# Editing an antibody Fv against a Streptomyces PqqD family protein

Our target was a PqqD family protein from Streptomyces: MPLADTRRLRLVGSLHLQPGPEGTAQVVDDRTFTAAHVNTSARILLEALREPRTQEDLQAIFAKAADCSQKETVGPVARLVEELVEYGWVEEVDGEA

We started from this antibody Fv, numbered sequentially along each chain: VH: QVQLLESGAELARPGASVKLSCKASGYTFTDAYFQWVRQRPGQGLEWIGAIDAGSGSTRYSQKFKGKATLTADTSSSTASMQLSSLASEDSAVYYCARNETLKQYWGQGTSVTVSS VL: DIQMTQSPSSLSASLGGKVTITCKANQDIYQGIAWYQHKPGKGPRLLIYYLSRLLSGISSRFSGSGSGRDYSFSISNLEPEDAATYYCLQTYTKTQTFGGGTKLEIK

Structure prediction before any mutation:
Amino acid sequence: MPLADTRRLRLVGSLHLQPGPEGTAQVVDDRTFTAAHVNTSARILLEALREPRTQEDLQAIFAKAADCSQKETVGPVARLVEELVEYGWVEEVDGEA
Amino acid sequence: QVQLLESGAELARPGASVKLSCKASGYTFTDAYFQWVRQRPGQGLEWIGAIDAGSGSTRYSQKFKGKATLTADTSSSTASMQLSSLASEDSAVYYCARNETLKQYWGQGTSVTVSS
Amino acid sequence: DIQMTQSPSSLSASLGGKVTITCKANQDIYQGIAWYQHKPGKGPRLLIYYLSRLLSGISSRFSGSGSGRDYSFSISNLEPEDAATYYCLQTYTKTQTFGGGTKLEIK
């Protein structure tokens, strides 16, 4: 088993979320000068990542929001986290207060 | 004020590779985000790709996948673009940009000429 | 990649006047659009991002608007230094795409 992912993640500091219709959001990045429209699943995780969180934290948050078991969120959360990091919206945080 | 120091003009033969560099004069500690753009003679601007020097994440326009390879060294604030398999249509002026929050700095351009 | 169709390709205008340049995307880009100025011998200059947000130090004579696939950029109270080529850039997806450009001459 790969170790439970202990890395803490958060939104990059240049990222701003704005509400969108039907639980969606707009994402604006003041460093890259890019924007995107994100679905409810991405919005939920991005909102949670305003504070540093582990993937396990995100699994619990997403399970509660989606009204499903935390086990069911392991794969989906991992894939979404990979995408958000690849987009440059989410970064790893080294042990901070 | 940040200025970008770009590598000098390049003359290359078809099929060769060149590596262009773009170095920020070292006065900032922000995470660097670099992007590359070119302009062929008589044409408009073309977006090539970008690299987040902190994460190493790269993005390329479809046209430049396999043509361009972006790298960055955050300790020296230097971004590089390697262009491979050069053809005459790759003759252009290549620009780099370095972003920080709410600011963007551009180089003056590096000319690449591919002989026919 | 998203395609951007920019028009017109060139235009001439008088000092003190106003011009409008348009870009049409081949899909919705949700206000993910930027506008650049480019003068010969210089690097491009970002004026506006995310539809209408001016970078610091950019005159409010420059403006952007639009929605869906259709976007506009305007320069009011034209000054001689506004002579340049202007480009829209879609910034909605991971990759970005310039429009074809509009060369503005000031007569």
């Amino acid at each position: 088993m790969p170790l439970a992912d202990t890395r803490r993640l958060r939104l990059v500091g240049s990222l701003h979320l704005q509400p969108g219709p039907e639980g969606t959001a707009q994402v604006v990045d003041d460093r890259t000068f890019t924007a995107a429209h994100v679905n409810t699943s991405a919005r939920i995780l991005l909102e949670a990542l305003r504070e540093p969180r582990t993937q396990e934290d995100l699994q619990a948050i997403f399970a509660k929001a989606a009204d499903c078991s935390q086990k069911e969120t392991v794969g989906p959360v991992a894939r979404l986290v990979e995408e958000l990091v690849e987009y440059g919206w989410v970064e790893e945080v080294d042990g901070e207060a | 004020q940040v200025q970008l120091l770009e590598s000098g003009a390049e003359l290359a033969r078809p099929g060769a590779s060149v590596k262009l560099s773009c170095k920020a004069s070292g006065y900032t500690f922000t995470d660097a985000y670099f992007q590359w753009v070119r302009q062929r003679p008589g044409q408009g601007l073309e977006w090539i790709g970008a690299i987040d020097a902190g994460s190493g994440s790269t993005r390329y326009s479809q046209k430049f996948k396999g043509k361009a390879t972006l790298t960055a060294d955050t300790s020296s604030s230097t971004a590089s673009m390697q262009l491979s398999s050069l053809a005459s249509e790759d003759s252009a002026v290549y620009y780099c940009a370095r972003n920080e929050t709410l600011k963007q700095y551009w180089g003056q351009g590096t000319s690449v000429t591919v002989s026919s | 990649d998203i395609q951007m169709t920019q028009s017109p390709s060139s235009l001439s205008a008088s000092l003190g006047g106003k011009v409008t340049i348009t870009c049409k995307a081949n899909q919705d880009i949700y206000q993910g659009i930027a506008w650049y100025q480019h003068k010969p011998g210089k690097g491009p200059r970002l004026l506006i991002y995310y539809l209408s947000r001016l970078l610091s130090g950019i005159s409010s004579r420059f403006s952007g608007s639009g929605s869906g696939r259709d976007y506009s950029f305007s320069i009011s109270n034209l000054e001689p230094e506004d002579a340049a080529t202007y480009y829209c850039l879609q910034t909605y997806t991971k990759t970005q795409t310039f429009g074809g450009g509009t060369k503005l001459e000031i007569k």

Every structure and binding outcome here was predicted by computer, and none was measured in an experiment.

## Heavy-chain T101M and L102A

The first mutant combined heavy-chain T101M and L102A, in CDR-H3, and gave a predicted loss. Thr101 had only grazed the target, whereas methionine lay against target Ser14 and Asp30. Next door, alanine kept the backbone hydrogen bond to Asp30 but gave up the leucine's packing on it. That lost packing may have outweighed anything methionine added, though we couldn't separate the edits. The starting design remained the baseline.

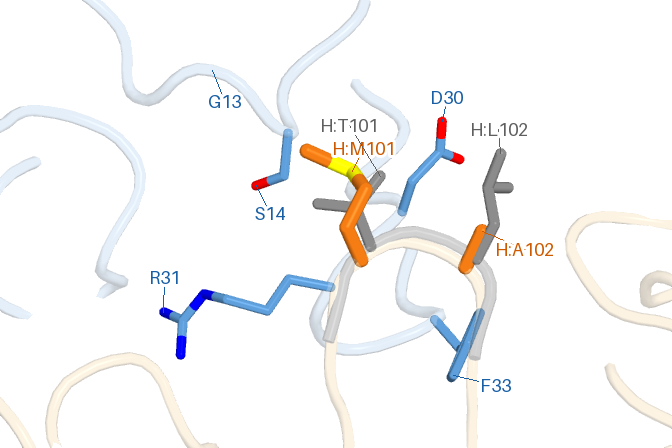
Heavy-chain T101M and L102A near target Ser14, Asp30 and Arg31, with old side chains in gray, new ones in orange and target residues in blue. Dashes in these pictures mark polar contacts in a single prediction; the discussion ignores those that don't recur across predictions.

## Light-chain Y92R

Light-chain Y92R, in CDR-L3, left predicted binding about the same. Arginine covered target Ala36 and His37, as tyrosine had, and added a hydrogen bond to the His37 backbone. So an aromatic ring seemed unnecessary here, but the extra bond bought nothing, and we stayed with tyrosine.

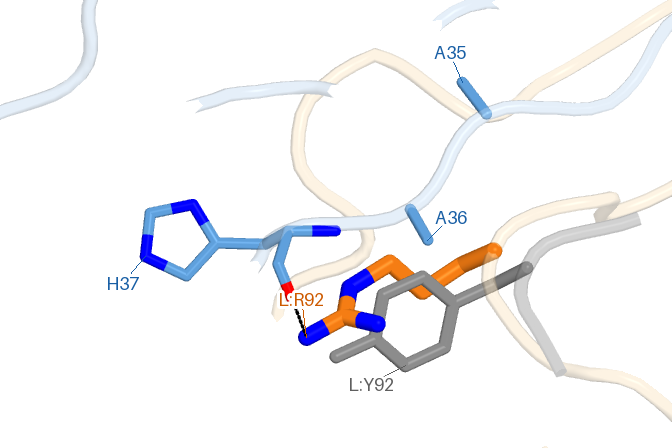
Light-chain Y92R beside target Ala35, Ala36 and His37.

## Light-chain Q96N

Further along that loop, light-chain Q96N was predicted to be harmless. Glutamine and its shorter cousin asparagine both just brushed target Thr34, so there was probably little to lose or gain. The baseline stood.

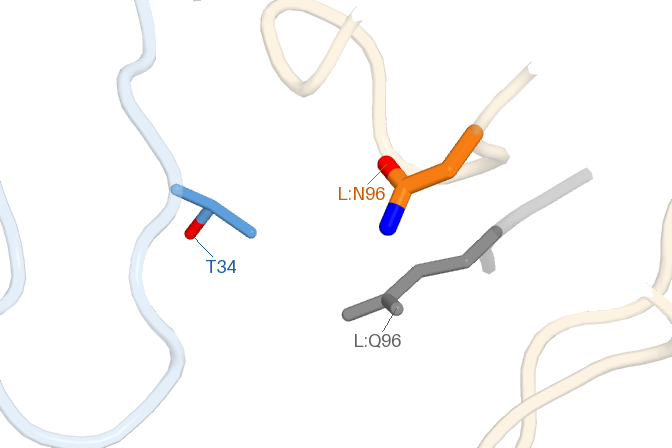
Light-chain Q96N near target Thr34.

## Heavy-chain L102V

Heavy-chain L102V was disfavored by the calculation. Leucine had rested against target Asp30 while their backbones shared a hydrogen bond. The valine mutant couldn't be placed reliably, so we had no new contacts to read. But remember the alanine: both shorter side chains appeared in losing mutants, which suggested that leucine's reach mattered. We kept it.

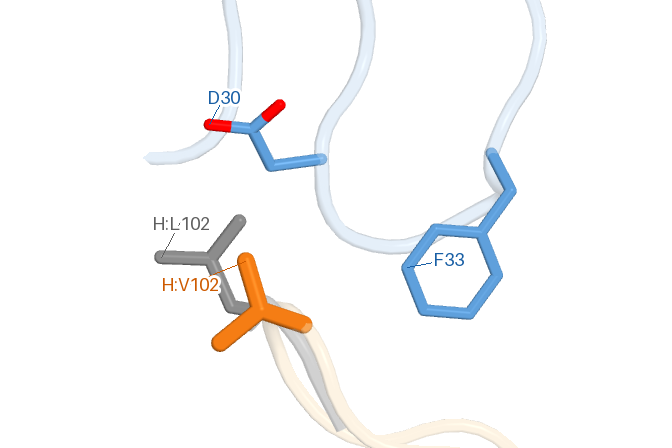
Heavy-chain L102V with target Asp30 and Phe33.

## Heavy-chain S57T and Q104I

Together, heavy-chain S57T and Q104I were expected to enhance affinity. In CDR-H2, threonine lost the hydrogen bond that Ser57 had made to the backbone of target Glu86. In CDR-H3, isoleucine packed against target Phe33, which Gln104 had hardly reached. A hydrophobic side chain suits a phenyl ring, making that the likelier source of the gain, although neither edit was tried alone. Both went into the new baseline.

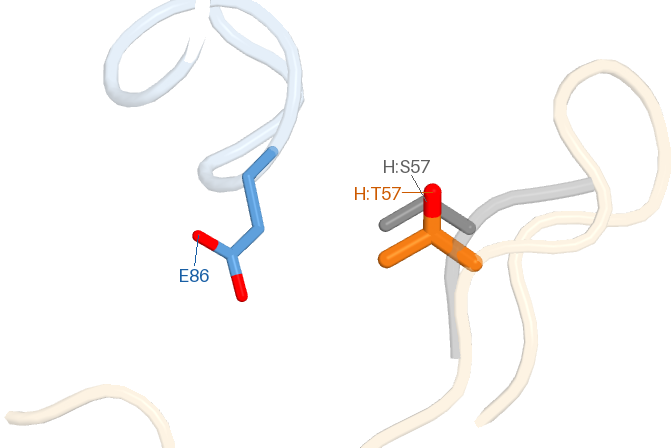
Heavy-chain S57T beside target Glu86.

## Heavy-chain F29D and light-chain Y49F

Pairing heavy-chain F29D with light-chain Y49F was predicted to diminish binding. Position 29, in CDR-H1, had no lasting target contact either way, though a charge replacing a usually buried ring could unsettle the loop. At framework position 49, phenylalanine stayed against target Phe33 but had no hydroxyl to bond with Asp30. Elsewhere, heavy-chain Arg59 let go of the backbone of target Glu86 and Tyr87, and light-chain Tyr50 gained a hydrogen bond to Gln26. We kept neither edit.

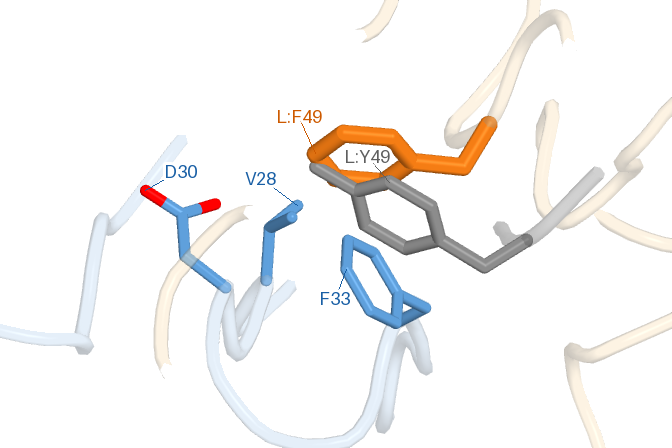
Light-chain Y49F among target Val28, Asp30 and Phe33.

## Heavy-chain R59K and T101N

With heavy-chain R59K and T101N, the prediction hardly moved. Arg59, in CDR-H2, had hydrogen-bonded to the backbone of target Glu86 and Tyr87, while lysine merely skimmed Tyr87. Asn101 stayed as loosely engaged as threonine. Those arginine bonds apparently counted for little, perhaps because water can serve exposed backbone equally well. The baseline was unchanged.

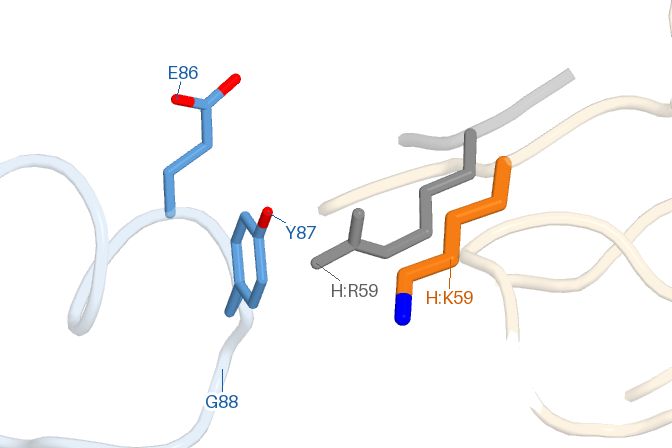
Heavy-chain R59K near target Glu86, Tyr87 and Gly88.

## Light-chain Y49E and T91Q

Light-chain Y49E with T91Q brought a large predicted loss. Tyr49 had engaged target Asp30 and Phe33, while Thr91, in CDR-L3, had packed on Thr34 and paired its backbone with Ala35. No trustworthy pose emerged for the mutant. We could only suspect that glutamate, lacking the ring and bringing negative charge toward Asp30, was a poor match, and glutamine may have contributed too. Both were discarded.

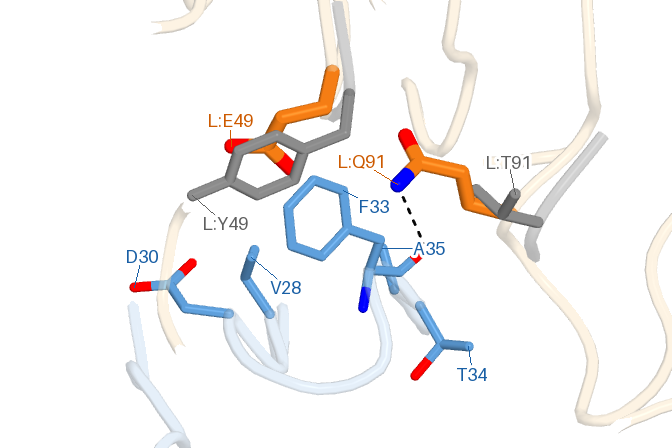
Light-chain Y49E and T91Q with target Val28, Asp30, Phe33, Thr34 and Ala35.

## Light-chain Y49F

On its own, light-chain Y49F was expected to reduce affinity. The ring still met target Phe33 and now also Val28, but the hydrogen bond to Asp30 vanished. Neighboring light-chain Tyr50 switched its hydrogen bond from target Gln18 to Gln26. Here we had a clean comparison, with only a hydroxyl removed, and it suggested that the bond to Asp30 was worth more than the added packing. Tyr49 stayed.

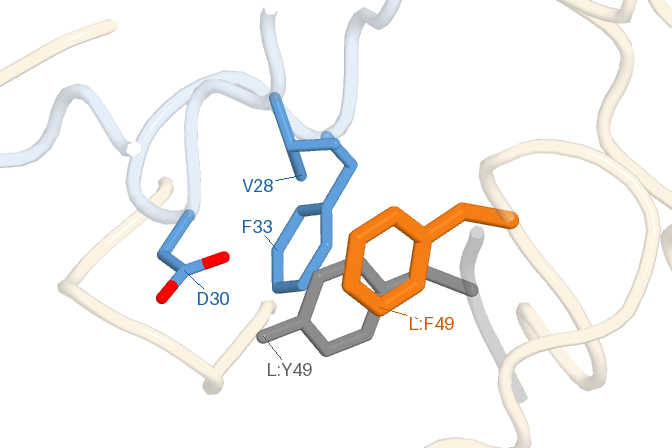
Light-chain Y49F alongside target Val28, Asp30 and Phe33.

## Light-chain Y92N

Light-chain Y92N was predicted to boost binding. Asparagine gave up tyrosine's packing on target Ala36 and His37 and only lightly touched Thr34 and Ala35. So where did the gain come from? Look at the rest of the interface. Light-chain Thr93 gained a hydrogen bond to the Ala35 backbone, light-chain Tyr30 settled against Gln26, and heavy-chain Asn99 bonded to the Thr32 backbone.

There were costs: light-chain Thr91 came off target Thr34, and light-chain Lys94 lost its salt bridge to Glu86. Still, a smaller residue may have let the loops seat better than bulky tyrosine or arginine allowed. This mutant became the baseline.

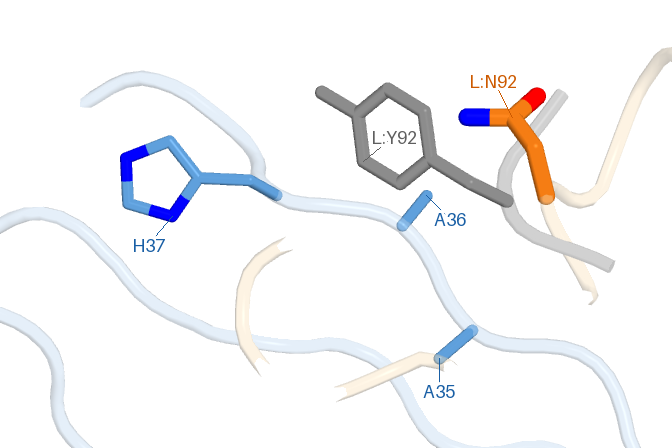
Light-chain Y92N beside target Ala35, Ala36 and His37.

## Heavy-chain T101D and light-chain Y30H

The calculation disfavored heavy-chain T101D combined with light-chain Y30H. Asp101 put a negative charge close to target Asp30, where threonine had been neutral. In CDR-L1, histidine kept tyrosine's contact with target His37 and its backbone hydrogen bond to Gln26, but no longer packed on Gln26. Light-chain Thr93 also lost its bonds to Ala35. Repulsion and poorer packing were both plausible causes, and we dropped the pair.

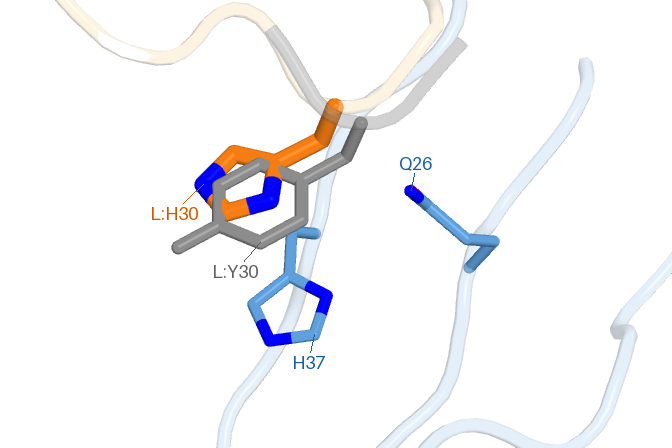
Light-chain Y30H with target Gln26 and His37.

## Heavy-chain N99T and light-chain Y50R

Heavy-chain N99T plus light-chain Y50R was predicted to be very harmful. In CDR-H3, threonine kept the hydrogen bond to the target's Arg31 backbone but lost the one to Thr32. In CDR-L2, Tyr50 had spread across target Gln18, Val28 and Ala35. Arginine bonded to Gln18 and Gln26, yet packed only on Val28. Polar bonds may have been poor compensation for a broad ring, though the threonine could share the blame. Neither edit was retained.

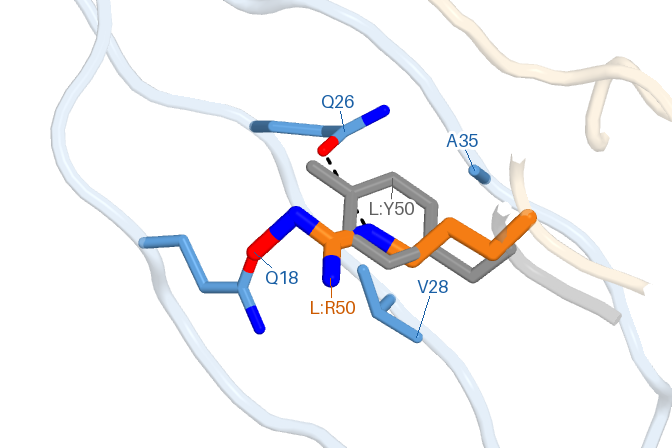
Light-chain Y50R among target Gln18, Gln26, Val28 and Ala35.

## Light-chain Y50K and L55F

Light-chain Y50K and L55F, both in CDR-L2, were expected to reduce affinity sharply. The mutant's position on the target was too uncertain to interpret. Lysine took away the ring that had covered target Val28 and Ala35, and phenylalanine may have crowded target Phe33 where Leu55 had fitted. Once again, a positive charge at position 50 accompanied a steep predicted loss, though never in isolation. We held the baseline.

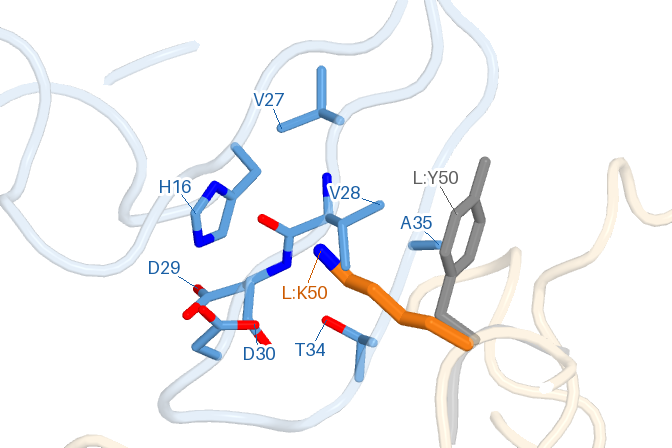
Light-chain Y50K, laid onto the earlier design's pose, near target Val28, Asp30 and Ala35.

## Heavy-chain T101I and light-chain N92Y

For heavy-chain T101I with light-chain N92Y, the predicted loss was large. Isoleucine packed on target Ser14, and the restored tyrosine returned to Ala36 and His37. Meanwhile, light-chain Tyr30 left target Gln26, and heavy-chain Asn99 lost its bond to Thr32. Those contacts had arrived with Asn92, which supported our reading that bulk here shifts the wider interface. Isoleucine's share was unclear, and both edits were set aside.

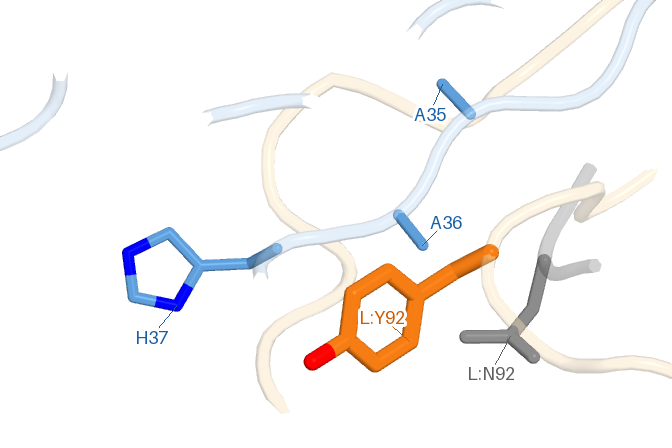
Light-chain N92Y beside target Ala35, Ala36 and His37.

## Light-chain T91I and T93F

Light-chain T91I and T93F, on either side of Asn92, gave a predicted gain. Isoleucine added packing on target Thr34 and Ala35. Phenylalanine gave up threonine's side-chain hydrogen bond to Ala35, but kept the packing on Tyr87 and Trp89 and extended it to Ala36. Both positions preserved their backbone pairing with Ala35.

Some contacts elsewhere slipped, including heavy-chain Arg59's bond to target Glu86 and light-chain Tyr30's to Gln26. Burying more nonpolar surface along the target's strand plausibly outweighed them. We carried both edits forward as the baseline.

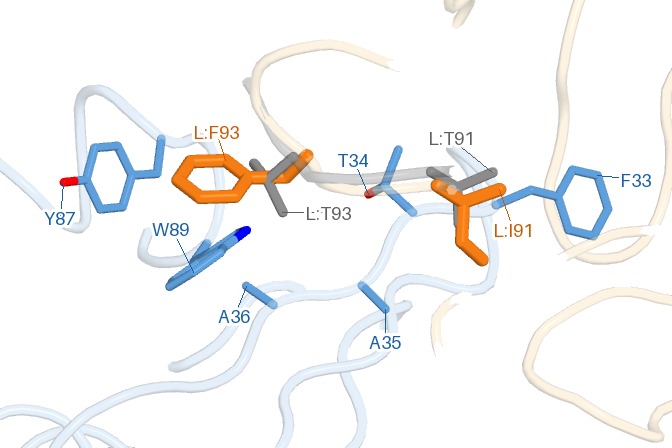
Light-chain T91I and T93F with target Thr34, Ala35, Ala36, Tyr87 and Trp89.

## Heavy-chain N99S

Heavy-chain N99S made no real difference to predicted affinity. Serine kept the hydrogen bond to the target's Arg31 backbone, lost the one to Thr32, and packed on Phe33 instead of Thr32. The Thr32 bond thus looked dispensable, which cast more suspicion on Y50R in the earlier pair with N99T. Asn99 remained.

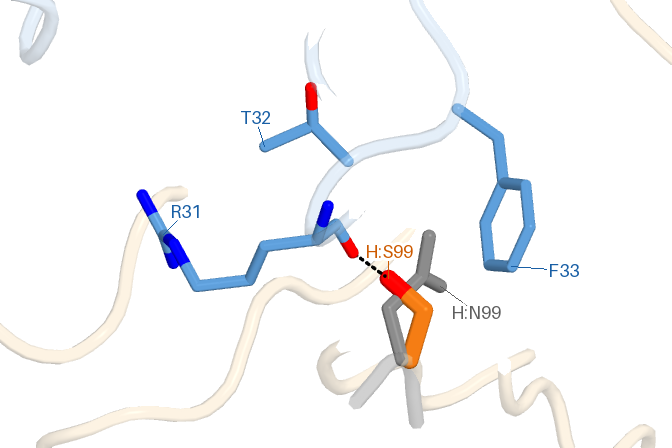
Heavy-chain N99S near target Arg31, Thr32 and Phe33.

## Light-chain R53K and I91S

Light-chain R53K with I91S came out about even in the calculation. In CDR-L2, lysine lost Arg53's salt bridge to target Asp30. Serine shed isoleucine's packing on Thr34 and Ala35 but kept the backbone bond, and heavy-chain Asn99 regained contact with Phe33. The contacts didn't fully explain this tolerance. It hinted that Phe93 mattered more than Ile91, without proving it. The baseline stayed.

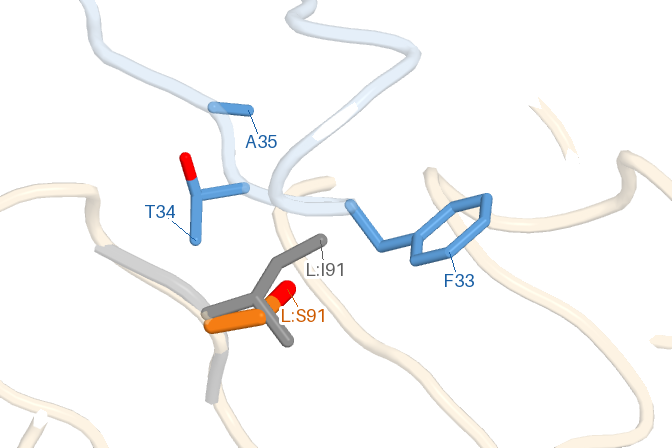
Light-chain I91S with target Phe33, Thr34 and Ala35.

## What this target wanted

The best design carried heavy-chain S57T and Q104I with light-chain T91I, Y92N and T93F. It had a confidently modelled interface and was strongly favored over the start by the calculation.

Here is its sequence: VH: QVQLLESGAELARPGASVKLSCKASGYTFTDAYFQWVRQRPGQGLEWIGAIDAGSGTTRYSQKFKGKATLTADTSSSTASMQLSSLASEDSAVYYCARNETLKIYWGQGTSVTVSS VL: DIQMTQSPSSLSASLGGKVTITCKANQDIYQGIAWYQHKPGKGPRLLIYYLSRLLSGISSRFSGSGSGRDYSFSISNLEPEDAATYYCLQINFKTQTFGGGTKLEIK

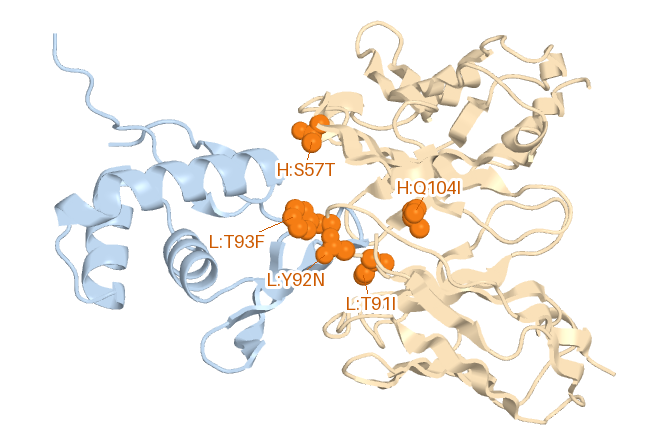
The final complex, with the target in pale blue, the binder in pale orange and side chains that differ from the start as orange spheres.

So what should you take away? The predictions favored a hydrophobic surround for target Phe33, built from heavy-chain Ile104 and light-chain Leu46, Tyr49 and Leu55. At target Asp30, they favored the hydroxyl of light-chain Tyr49 and the reach of heavy-chain Leu102. Heavy-chain Asp52 paired with target Arg31 in the first and final designs, though it was never edited.

Along the target's strands, the favored design had tyrosines at light-chain 30 and 50, backbone pairing with Ala35 from light-chain 91 and 93, a small polar residue between them, and a ring at 93 against Tyr87 and Trp89. Heavy-chain Arg59, the Asn99 side chain and light-chain Arg53 looked more negotiable.

The predictions argued against shortening heavy-chain Leu102, removing the light-chain Tyr49 hydroxyl or restoring bulk at light-chain 92. With less certainty, since those edits came in pairs, they also warned against negative charge near target Asp30 and against trading the ring of light-chain Tyr50 for a positive charge.